The target is a DUF5082 domain-containing protein from Lactococcus, and its sequence, which may be one domain of the protein, is: MEITREEYKKIIEDMLKSLQANKVDVCQKKIGIQSKIDGLLYQRNRFTQNAETIDFLDKNISFINSLDLSELEDWQKASWDENIQQVQAIKPELLDVRNDIEQKLKQHWQELKTADDILQKLDAVIDEYLVLLRK
The binder is a 73-residue minibinder, and its starting sequence is: MSKAEKFAEKLREKYERIRRFVEENPGKLSPRQQRIMLAQASLLKAMGDGDREARRRAHDELSRLLEELRADQ

Computed backbone of the complex, before any changes:
Amino acid sequence: MEITREEYKKIIEDMLKSLQANKVDVCQKKIGIQSKIDGLLYQRNRFTQNAETIDFLDKNISFINSLDLSELEDWQKASWDENIQQVQAIKPELLDVRNDIEQKLKQHWQELKTADDILQKLDAVIDEYLVLLRK
Amino acid sequence: MSKAEKFAEKLREKYERIRRFVEENPGKLSPRQQRIMLAQASLLKAMGDGDREARRRAHDELSRLLEELRADQ
Repeated sequence: MEITREEYKKIIEDMLKSLQANKVDVCQKKIGIQSKIDGLLYQRNRFTQNAETIDFLDKNISFINSLDLSELEDWQKASWDENIQQVQAIKPELLDVRNDIEQKLKQHWQELKTADDILQKLDAVIDEYLVLLRK
Repeated sequence: MSKAEKFAEKLREKYERIRRFVEENPGKLSPRQQRIMLAQASLLKAMGDGDREARRRAHDELSRLLEELRADQ
């Protein structure tokens, strides 16, 4: 099948338009991924500070337990025990949240690397087609 | 909703429950017990909100109250 030089050039130009649109799409996805990473880094910093606070509460709950049992009425003891249980339950939940943040960061960093690899390949193909248009 | 957002919401719920308990039972806790519970609740809320200044204030108040409690032993 024979095509004119003008038809050949049009096909290459259409391919370039498609490749450049794909490149824009990948760049837009990168912006979304980076936004998720920024939010996770904010949360990670906050949970680092929370770990110090939980250690403080945990230490002082043990002290409170050692000192006040003889002075409390039964309903006061129940209130203190519920508080202690609620604070003690926070520590494993904090660790779970930290691990979730770290896993999501790892996933998104990998997605960012994949997007960069795709952009490098798109750039190489775009350059090849631009050379073909000069001829 | 993310795990971090759910965790923060749980902390704010615990704050509200403790605050309500203290408000609804004014003659059932000593003033020191009320202050300790409210300081712990404020610390939980500050953790949930990410409010560093509120966290520092609640931490200092709770530390003071615990030192008073220890001195009474």
Nothing here has been tested at the bench; the structures and every effect on binding are a model's predictions.

The first round makes three changes to this parent sequence: A4L and I18Y in helix 1, and M47Y in helix 2. For binding to the target, the trio is predicted to be strongly harmful. In the parent, the binder's A4 sits against the target's Q43 and F47, I18 only grazes N83, and M47 packs against N50, T53 and I54. The model cannot place the variant reliably, so its new contacts are unknown. All three side chains grow, and crowding is a plausible cause, though no single change can be blamed. The parent stands.

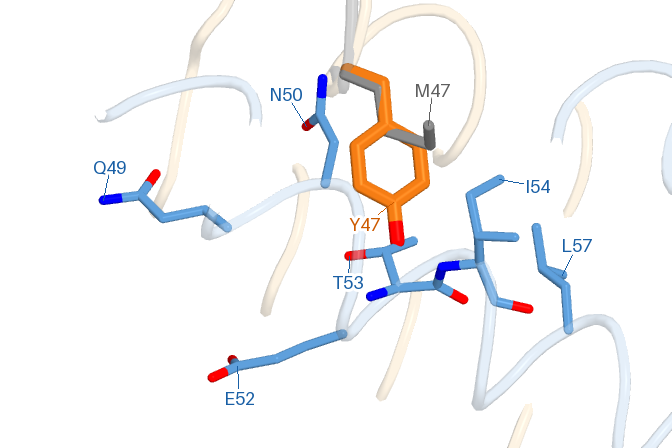
Close-up of M47Y laid onto the parent's pose, with the old side chain gray, the new one orange and target residues, including N50, T53 and I54, blue. Here and below, any dashes link polar atoms that lie close in one sampled model; some don't hold up in repeat predictions, and the text doesn't count them.

The second round tries K28F, in the loop after helix 1, with Q73H at the C-terminal end. Of the two, the better predicted binder of the target is the parent sequence, by a wide margin. Its K28 makes only slight contact with the target's Q76, and its Q73 has no lasting contact at all. The variant has no trustworthy pose, and the parent's contacts do not explain so large a loss. Neither change is kept.

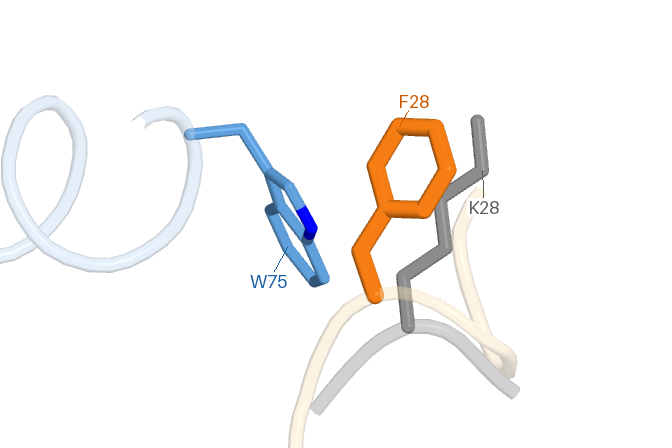
Close-up of K28F laid onto the parent's pose, near the target's W75.

The third round combines L11V in helix 1, K28L in the loop and I36Q in helix 2. This binder is predicted to hold the target more loosely with the three changes than without them. In the parent, L11 packs against the target's I90, K28 grazes Q76, and I36 has no steady partner. The variant's pose is again uncertain. Valine offers less nonpolar surface to I90 than leucine does, which may contribute, but the changes are not separated. The parent sequence remains.

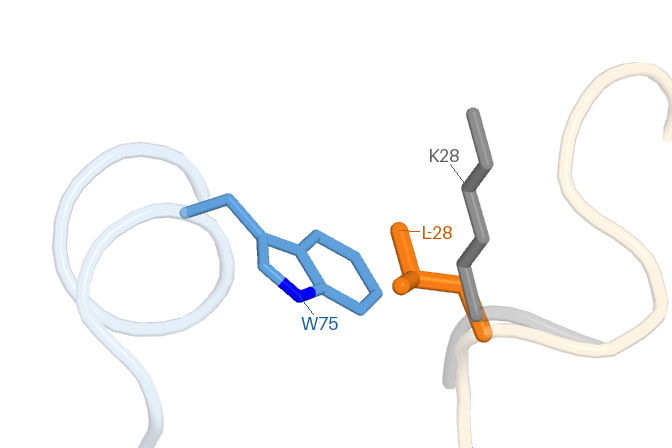
Close-up of K28L laid onto the parent's pose, near the target's W75.

The fourth round changes three residues of helix 1: K3N, K14S and I18E. Per the model, the set probably lowers affinity for the target. The parent's K3 forms a salt bridge with the target's D96 and packs on D100, K14 lies against Q86, and I18 brushes N83. How the new residues sit is not resolved with confidence. Asparagine carries no charge and cannot replace the salt bridge, a likely part of the loss. The parent is unchanged.

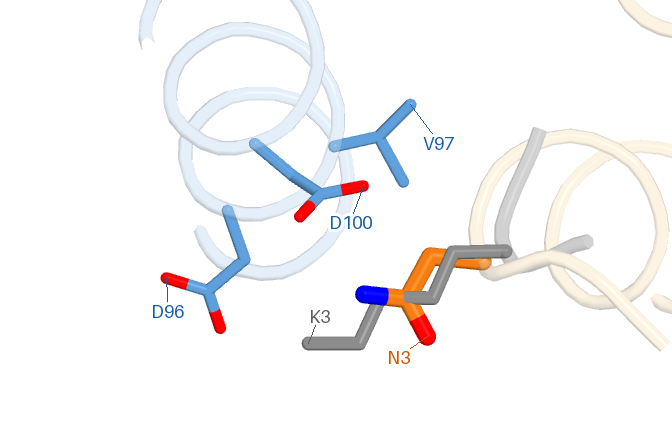
Close-up of K3N with the target's D96, V97 and D100.

The fifth round pairs I36E in helix 2 with L62I in helix 3. For binding to the target, the pair is predicted to be very harmful. L62 packs on the target's F56 in the parent, whereas I36 touches nothing steadily. The variant's contacts cannot be read with confidence. Glutamate puts a charge where a nonpolar side chain was, and that may be the costlier change, but the round does not prove it. Both are dropped.

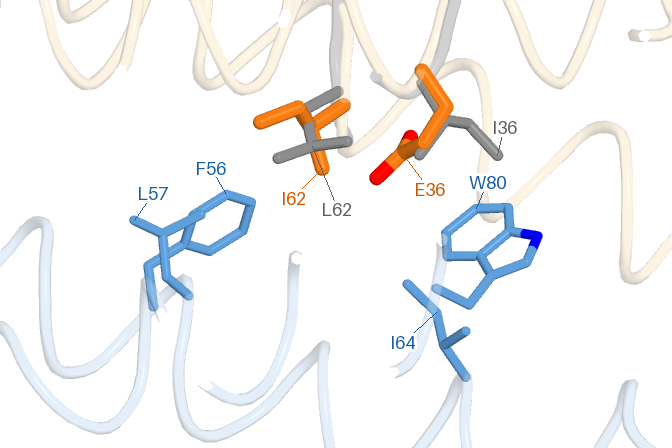
Close-up of I36E and L62I laid onto the parent's pose, with the target's F56, L57, I64 and W80.

The sixth round makes one change, Q73N, near the C-terminus. Of the two, neither is predicted to be the clearly better binder of the target. Q73 has no steady partner in the parent; N73 packs on the target's L67, while elsewhere R55 loses its hydrogen bond to T53. The gain and the loss may roughly offset each other. The parent sequence is retained.

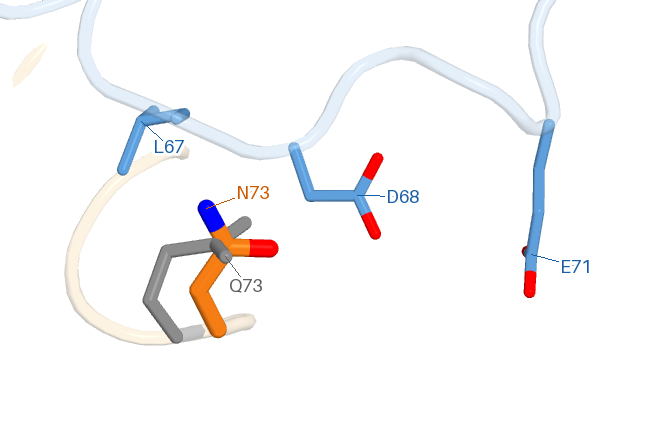
Close-up of Q73N with the target's L67, D68 and E71.

The seventh round brings together F7P and L11N in helix 1 and M47Q in helix 2. With these changes, the binder is predicted to hold the target far more loosely. The parent's F7 reaches F47, I90, E93, L94 and V97 on the target, L11 packs on I90, and M47 on N50, T53 and I54. No dependable pose replaces them. Proline commonly disrupts a helix, so F7P could disturb more than its own contacts, although all three changes remain suspects. The parent continues.

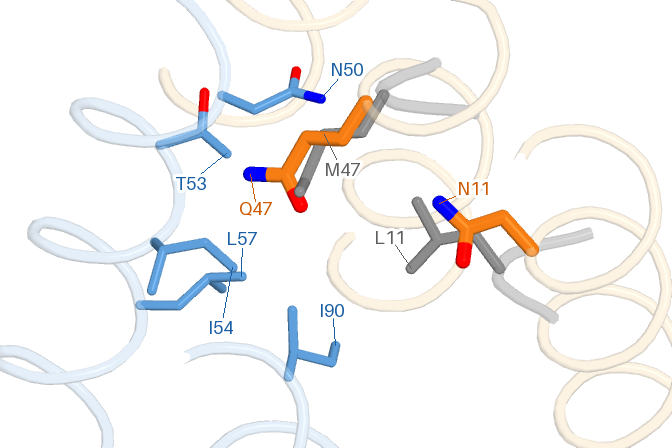
Close-up of L11N and M47Q laid onto the parent's pose, with the target's N50, T53, I54 and I90 among the residues drawn.

The eighth round joins K3R in helix 1 to L29G in the loop. Per the model, the pair probably does not alter affinity for the target. R3 keeps the salt bridge with the target's D96 and the packing on D100, and adds V97. L29 has no steady contact to lose, and G29 merely grazes W75 and Q76; the binder's M37 also gains packing on S79. Arginine keeps lysine's positive charge, which fits the small effect. The parent sequence stays.

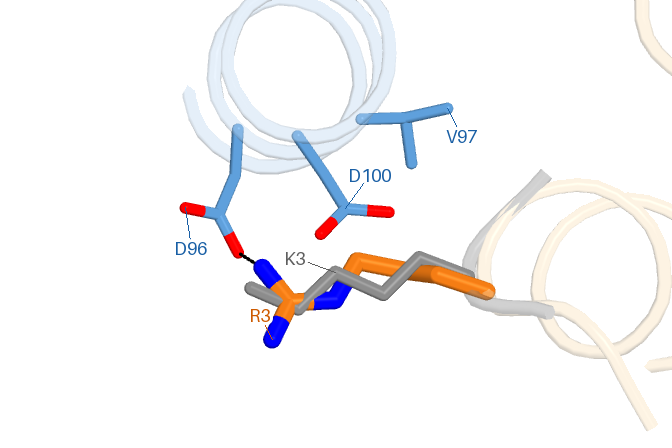
Close-up of K3R with the target's D96, V97 and D100.

The ninth round tests K28E in the loop and R55L in helix 3. For binding to the target, this pair is predicted to be severely harmful. K28 touches Q76 lightly in the parent, and R55 hydrogen-bonds to the target's T53. The variant's arrangement is not modelled with confidence. Leucine's side chain cannot form hydrogen bonds, so that link is probably lost, but the share due to K28E is unknown. Neither is adopted.

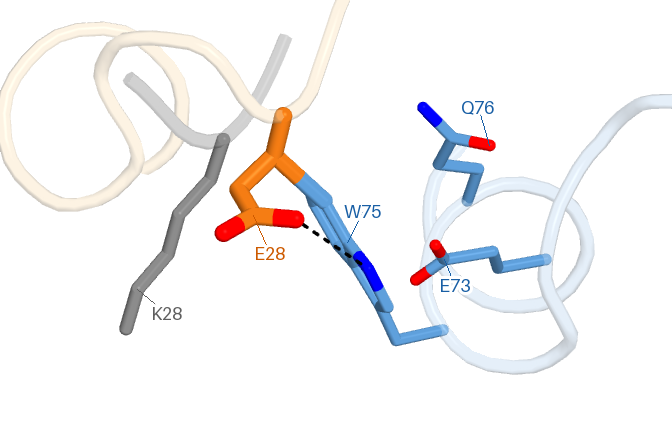
Close-up of K28E with the target's E73, W75 and Q76.

The tenth round makes Q40F in helix 2 and R70K in helix 3. Of the two, the variant is predicted to be the better binder of the target. Q40 barely meets L57 and I61, whereas F40 packs on L57, I61, I84 and V87. K70 keeps R70's packing on F63 and adds a hydrogen bond to N60; K14 also gains one to Q86. A large nonpolar side chain suits the nonpolar patch around position 40, a probable reason, though the pair is tested together. Both changes enter the parent sequence.

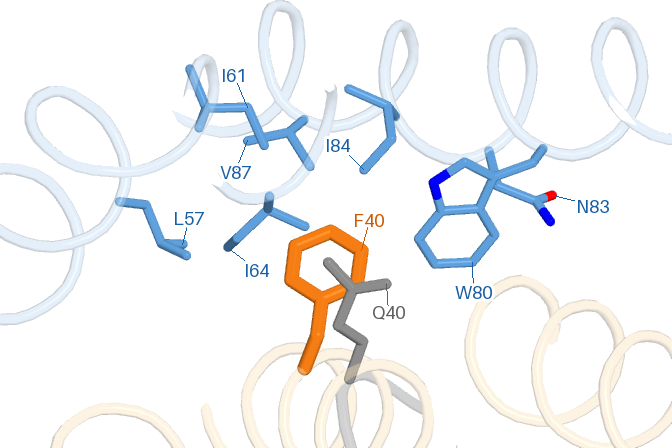
Close-up of Q40F with the target's L57, I61, I84 and V87 among the residues drawn.

The eleventh round makes F7A alone, in helix 1. The binder is predicted to hold the target more tightly with alanine here. The parent's F7 packs on F47, E93, L94 and V97; A7 only skims L94 and V97. Nearby, K10 now packs on E93 and K14 on I90, and F40 adds I64, while L66, L69 and Q73 lose contact with F63. The smaller side chain may let its neighbors settle closer, but the contacts do not settle the matter. A7 joins the parent.

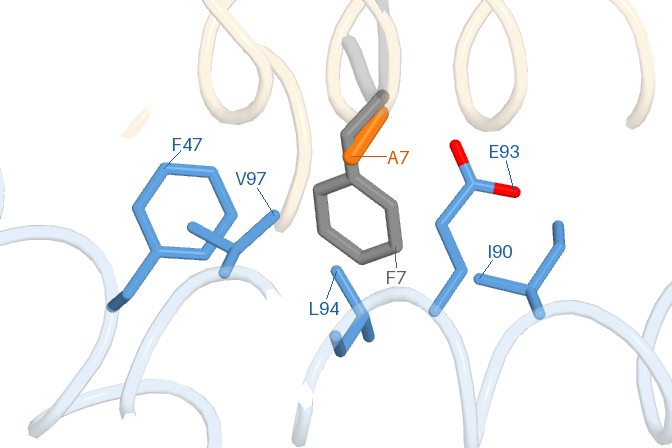
Close-up of F7A with the target's F47, I90, E93, L94 and V97.

The twelfth round makes F40A, again a single change. Per the model, it probably lowers affinity for the target. The parent's F40 packs on L57, I61, I64, I84 and V87, and A40 keeps none of these steadily. M47 also loses its backbone hydrogen bond to N50, and L66 its packing on I64. Alanine is too small to fill the space a phenylalanine occupies, the likeliest reason. With nothing else changed, the loss belongs to position 40, and F40 stays.

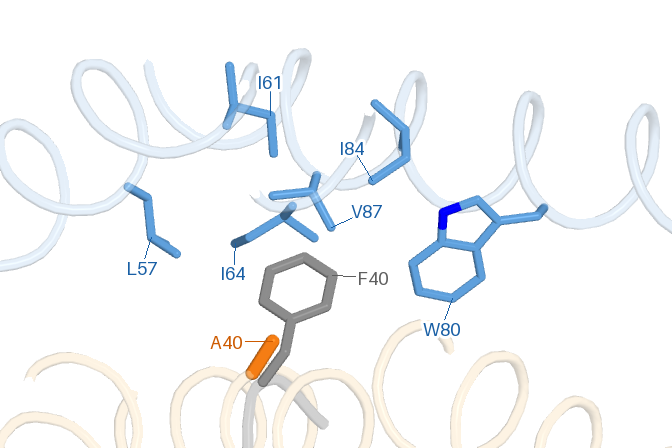
Close-up of F40A with the target's L57, I61, I64, I84 and V87 among the residues drawn.

The thirteenth round combines A4W and F21Y in helix 1 with K70Q in helix 3. For binding to the target, the trio is predicted to be deeply harmful. In the parent, A4 packs on Q43 and F47, F21 on L72, S79 and W80, and K70 packs on F63 and hydrogen-bonds to N60. The variant has no settled pose. Tryptophan is far bulkier than alanine and may not fit at position 4, but blame cannot be divided. The parent sequence holds.

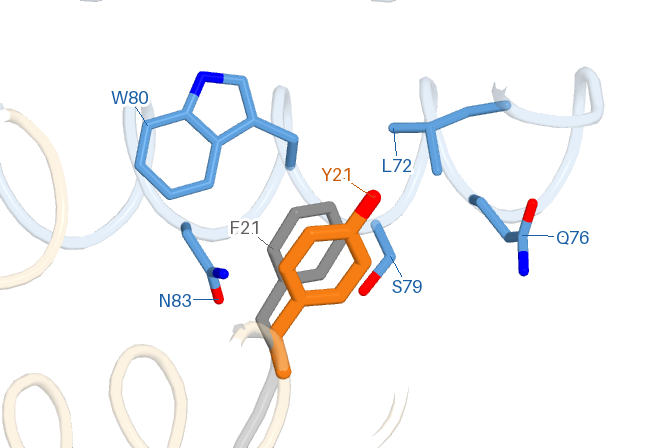
Close-up of F21Y laid onto the parent's pose, with the target's L72, S79 and W80 among the residues drawn.

The fourteenth round pairs L11R in helix 1 with L29Y in the loop. Of the two, the parent sequence is predicted to be much the better binder of the target. Its L11 packs on I90, and its L29 lightly meets L69 and L72. The variant cannot be positioned with confidence. Arginine sets a charge against nonpolar I90, a reasonable suspect, though L29Y may matter too. Neither is carried forward.

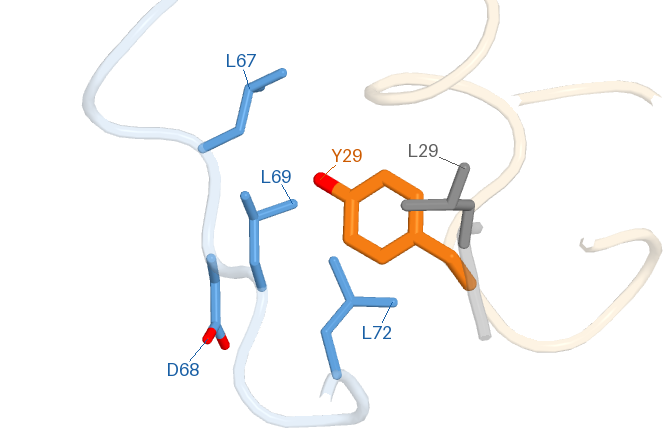
Close-up of L29Y laid onto the parent's pose, with the target's L67, D68, L69 and L72.

The fifteenth round makes K14S and I18V, both in helix 1. The binder is predicted to hold the target more tightly with the two together. K14 hydrogen-bonds to Q86 and packs on Q86, V87 and I90; S14 only skims them. V18 keeps I18's packing on W80 but gives up N83. A8 gains F47, K10 gains I90, and R55 trades its hydrogen bond to T53 for one to Q49, while G48 loses its backbone hydrogen bond to R46. Valine stays nonpolar beside W80, which may help, but the contacts do not fully explain the gain. Both changes are kept.

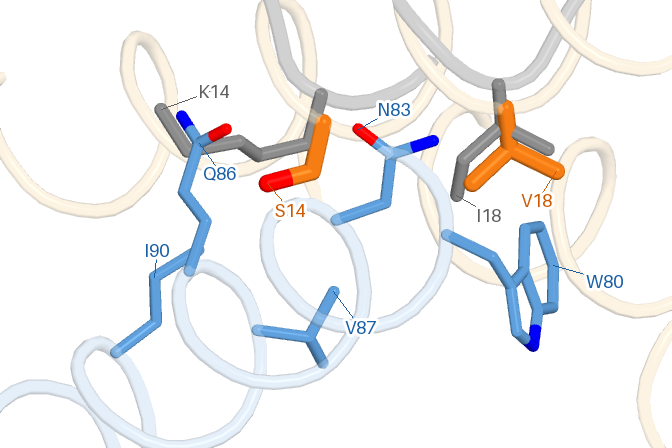
Close-up of K14S and I18V with the target's W80, N83, Q86, V87 and I90.

The sixteenth round tries E5W and F21L in helix 1 with G27T in the loop. Per the model, the trio probably lowers affinity for the target. The parent's E5 hydrogen-bonds to Q43, and W5 finds no steady partner. L21 keeps L72 and W80 but exchanges S79 for Q76; T27, like G27, just grazes E71. S14, K28 and L29 gain contacts with N83, E71 and L72, while A8 loses F47 and R55 loses Q49 and T53. Tryptophan cannot replace glutamate's charge, one possible cost among several. The parent is untouched.

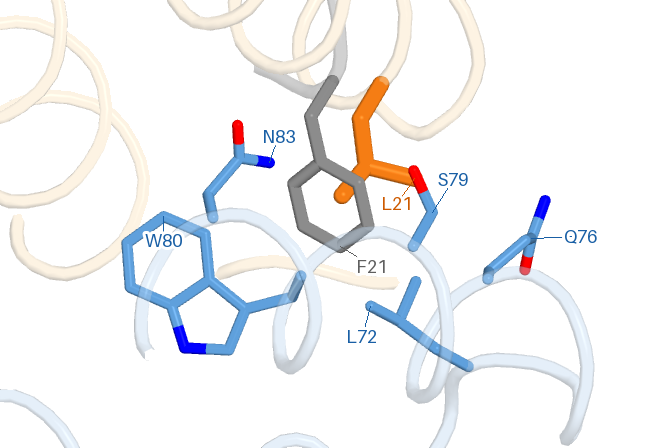
Close-up of F21L with the target's L72, Q76, S79 and W80 among the residues drawn.

The seventeenth round makes Q33F in helix 2, with H59G and L69A in helix 3. For binding to the target, this trio is predicted to be beneficial. Q33 hydrogen-bonds to the backbone of D68, whereas F33 packs on I64, D68 and L69. G59 gives up H59's packing on F56; A69 keeps F63 and adds L67. L29 gains L72, and I36 and M37 gain I64, while I36 loses L67, F40 loses V87 and R55 loses T53. The added aromatic surface at position 33 probably helps, but the three changes are not separated. All are accepted.

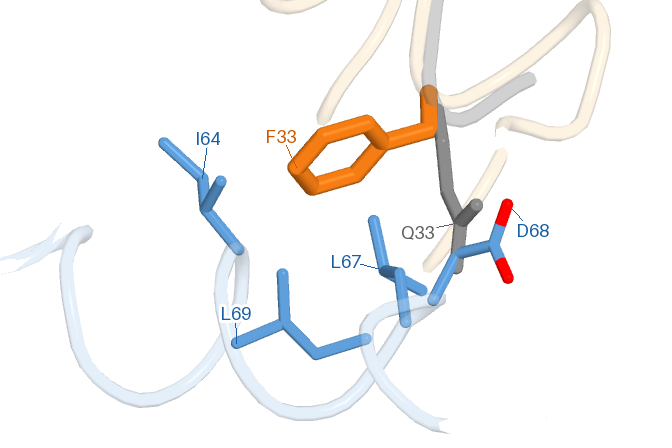
Close-up of Q33F with the target's I64, L67, D68 and L69.

This last parent is the best design overall, predicted to bind far better than the start. It carries F7A, K14S, I18V, Q33F, Q40F, H59G, L69A and R70K: MSKAEKAAEKLRESYERVRRFVEENPGKLSPRFQRIMLAFASLLKAMGDGDREARRRAGDELSRLLEEAKADQ

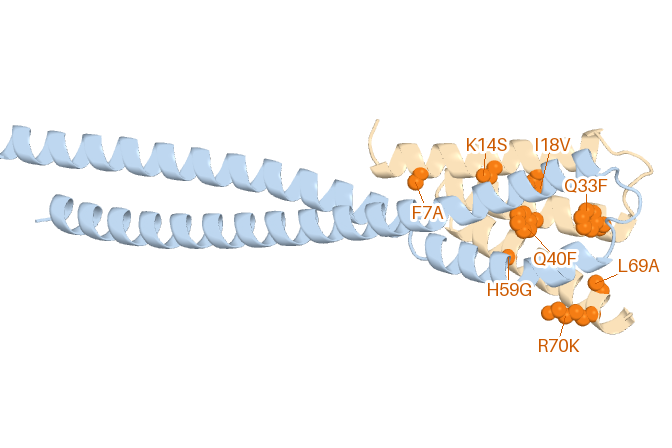
The whole final complex, with the target pale blue, the binder pale orange and the side chains that differ from the start shown as orange spheres.

Taken together, the predictions favor a binder that lays nonpolar side chains along the target's helices and places charge only where it has a partner. The clearest lesson is at position 40, where a large aromatic packs on L57, I61, I64 and I84 and its trimming to alanine costs affinity. F33 extends this surface over I64 and L69, though it is tested only in company. L43, M47 and L62 cover the T53 to L57 stretch, and L11 meets I90; every replacement tried at 11, 47 and 62 comes in a losing group, so keeping them is prudent rather than proven. At position 3 a positive charge suits D96, as lysine or arginine, and K10 pairs similarly with E93. Size needs restraint along helix 1: alanine is predicted to beat phenylalanine at position 7, and larger residues at position 4 appear only in losing groups. Position 18 seems to want a modest nonpolar side chain, since valine sits in a winning pair while tyrosine and glutamate sit in losing sets. Position 14 tolerates serine in one setting, but its own effect is unresolved. What the predictions advise against is charge facing nonpolar residues such as I90, bulk where the helices lie close, and changes to loop residue K28, whose three replacements all fall in losing groups for reasons the contacts leave open.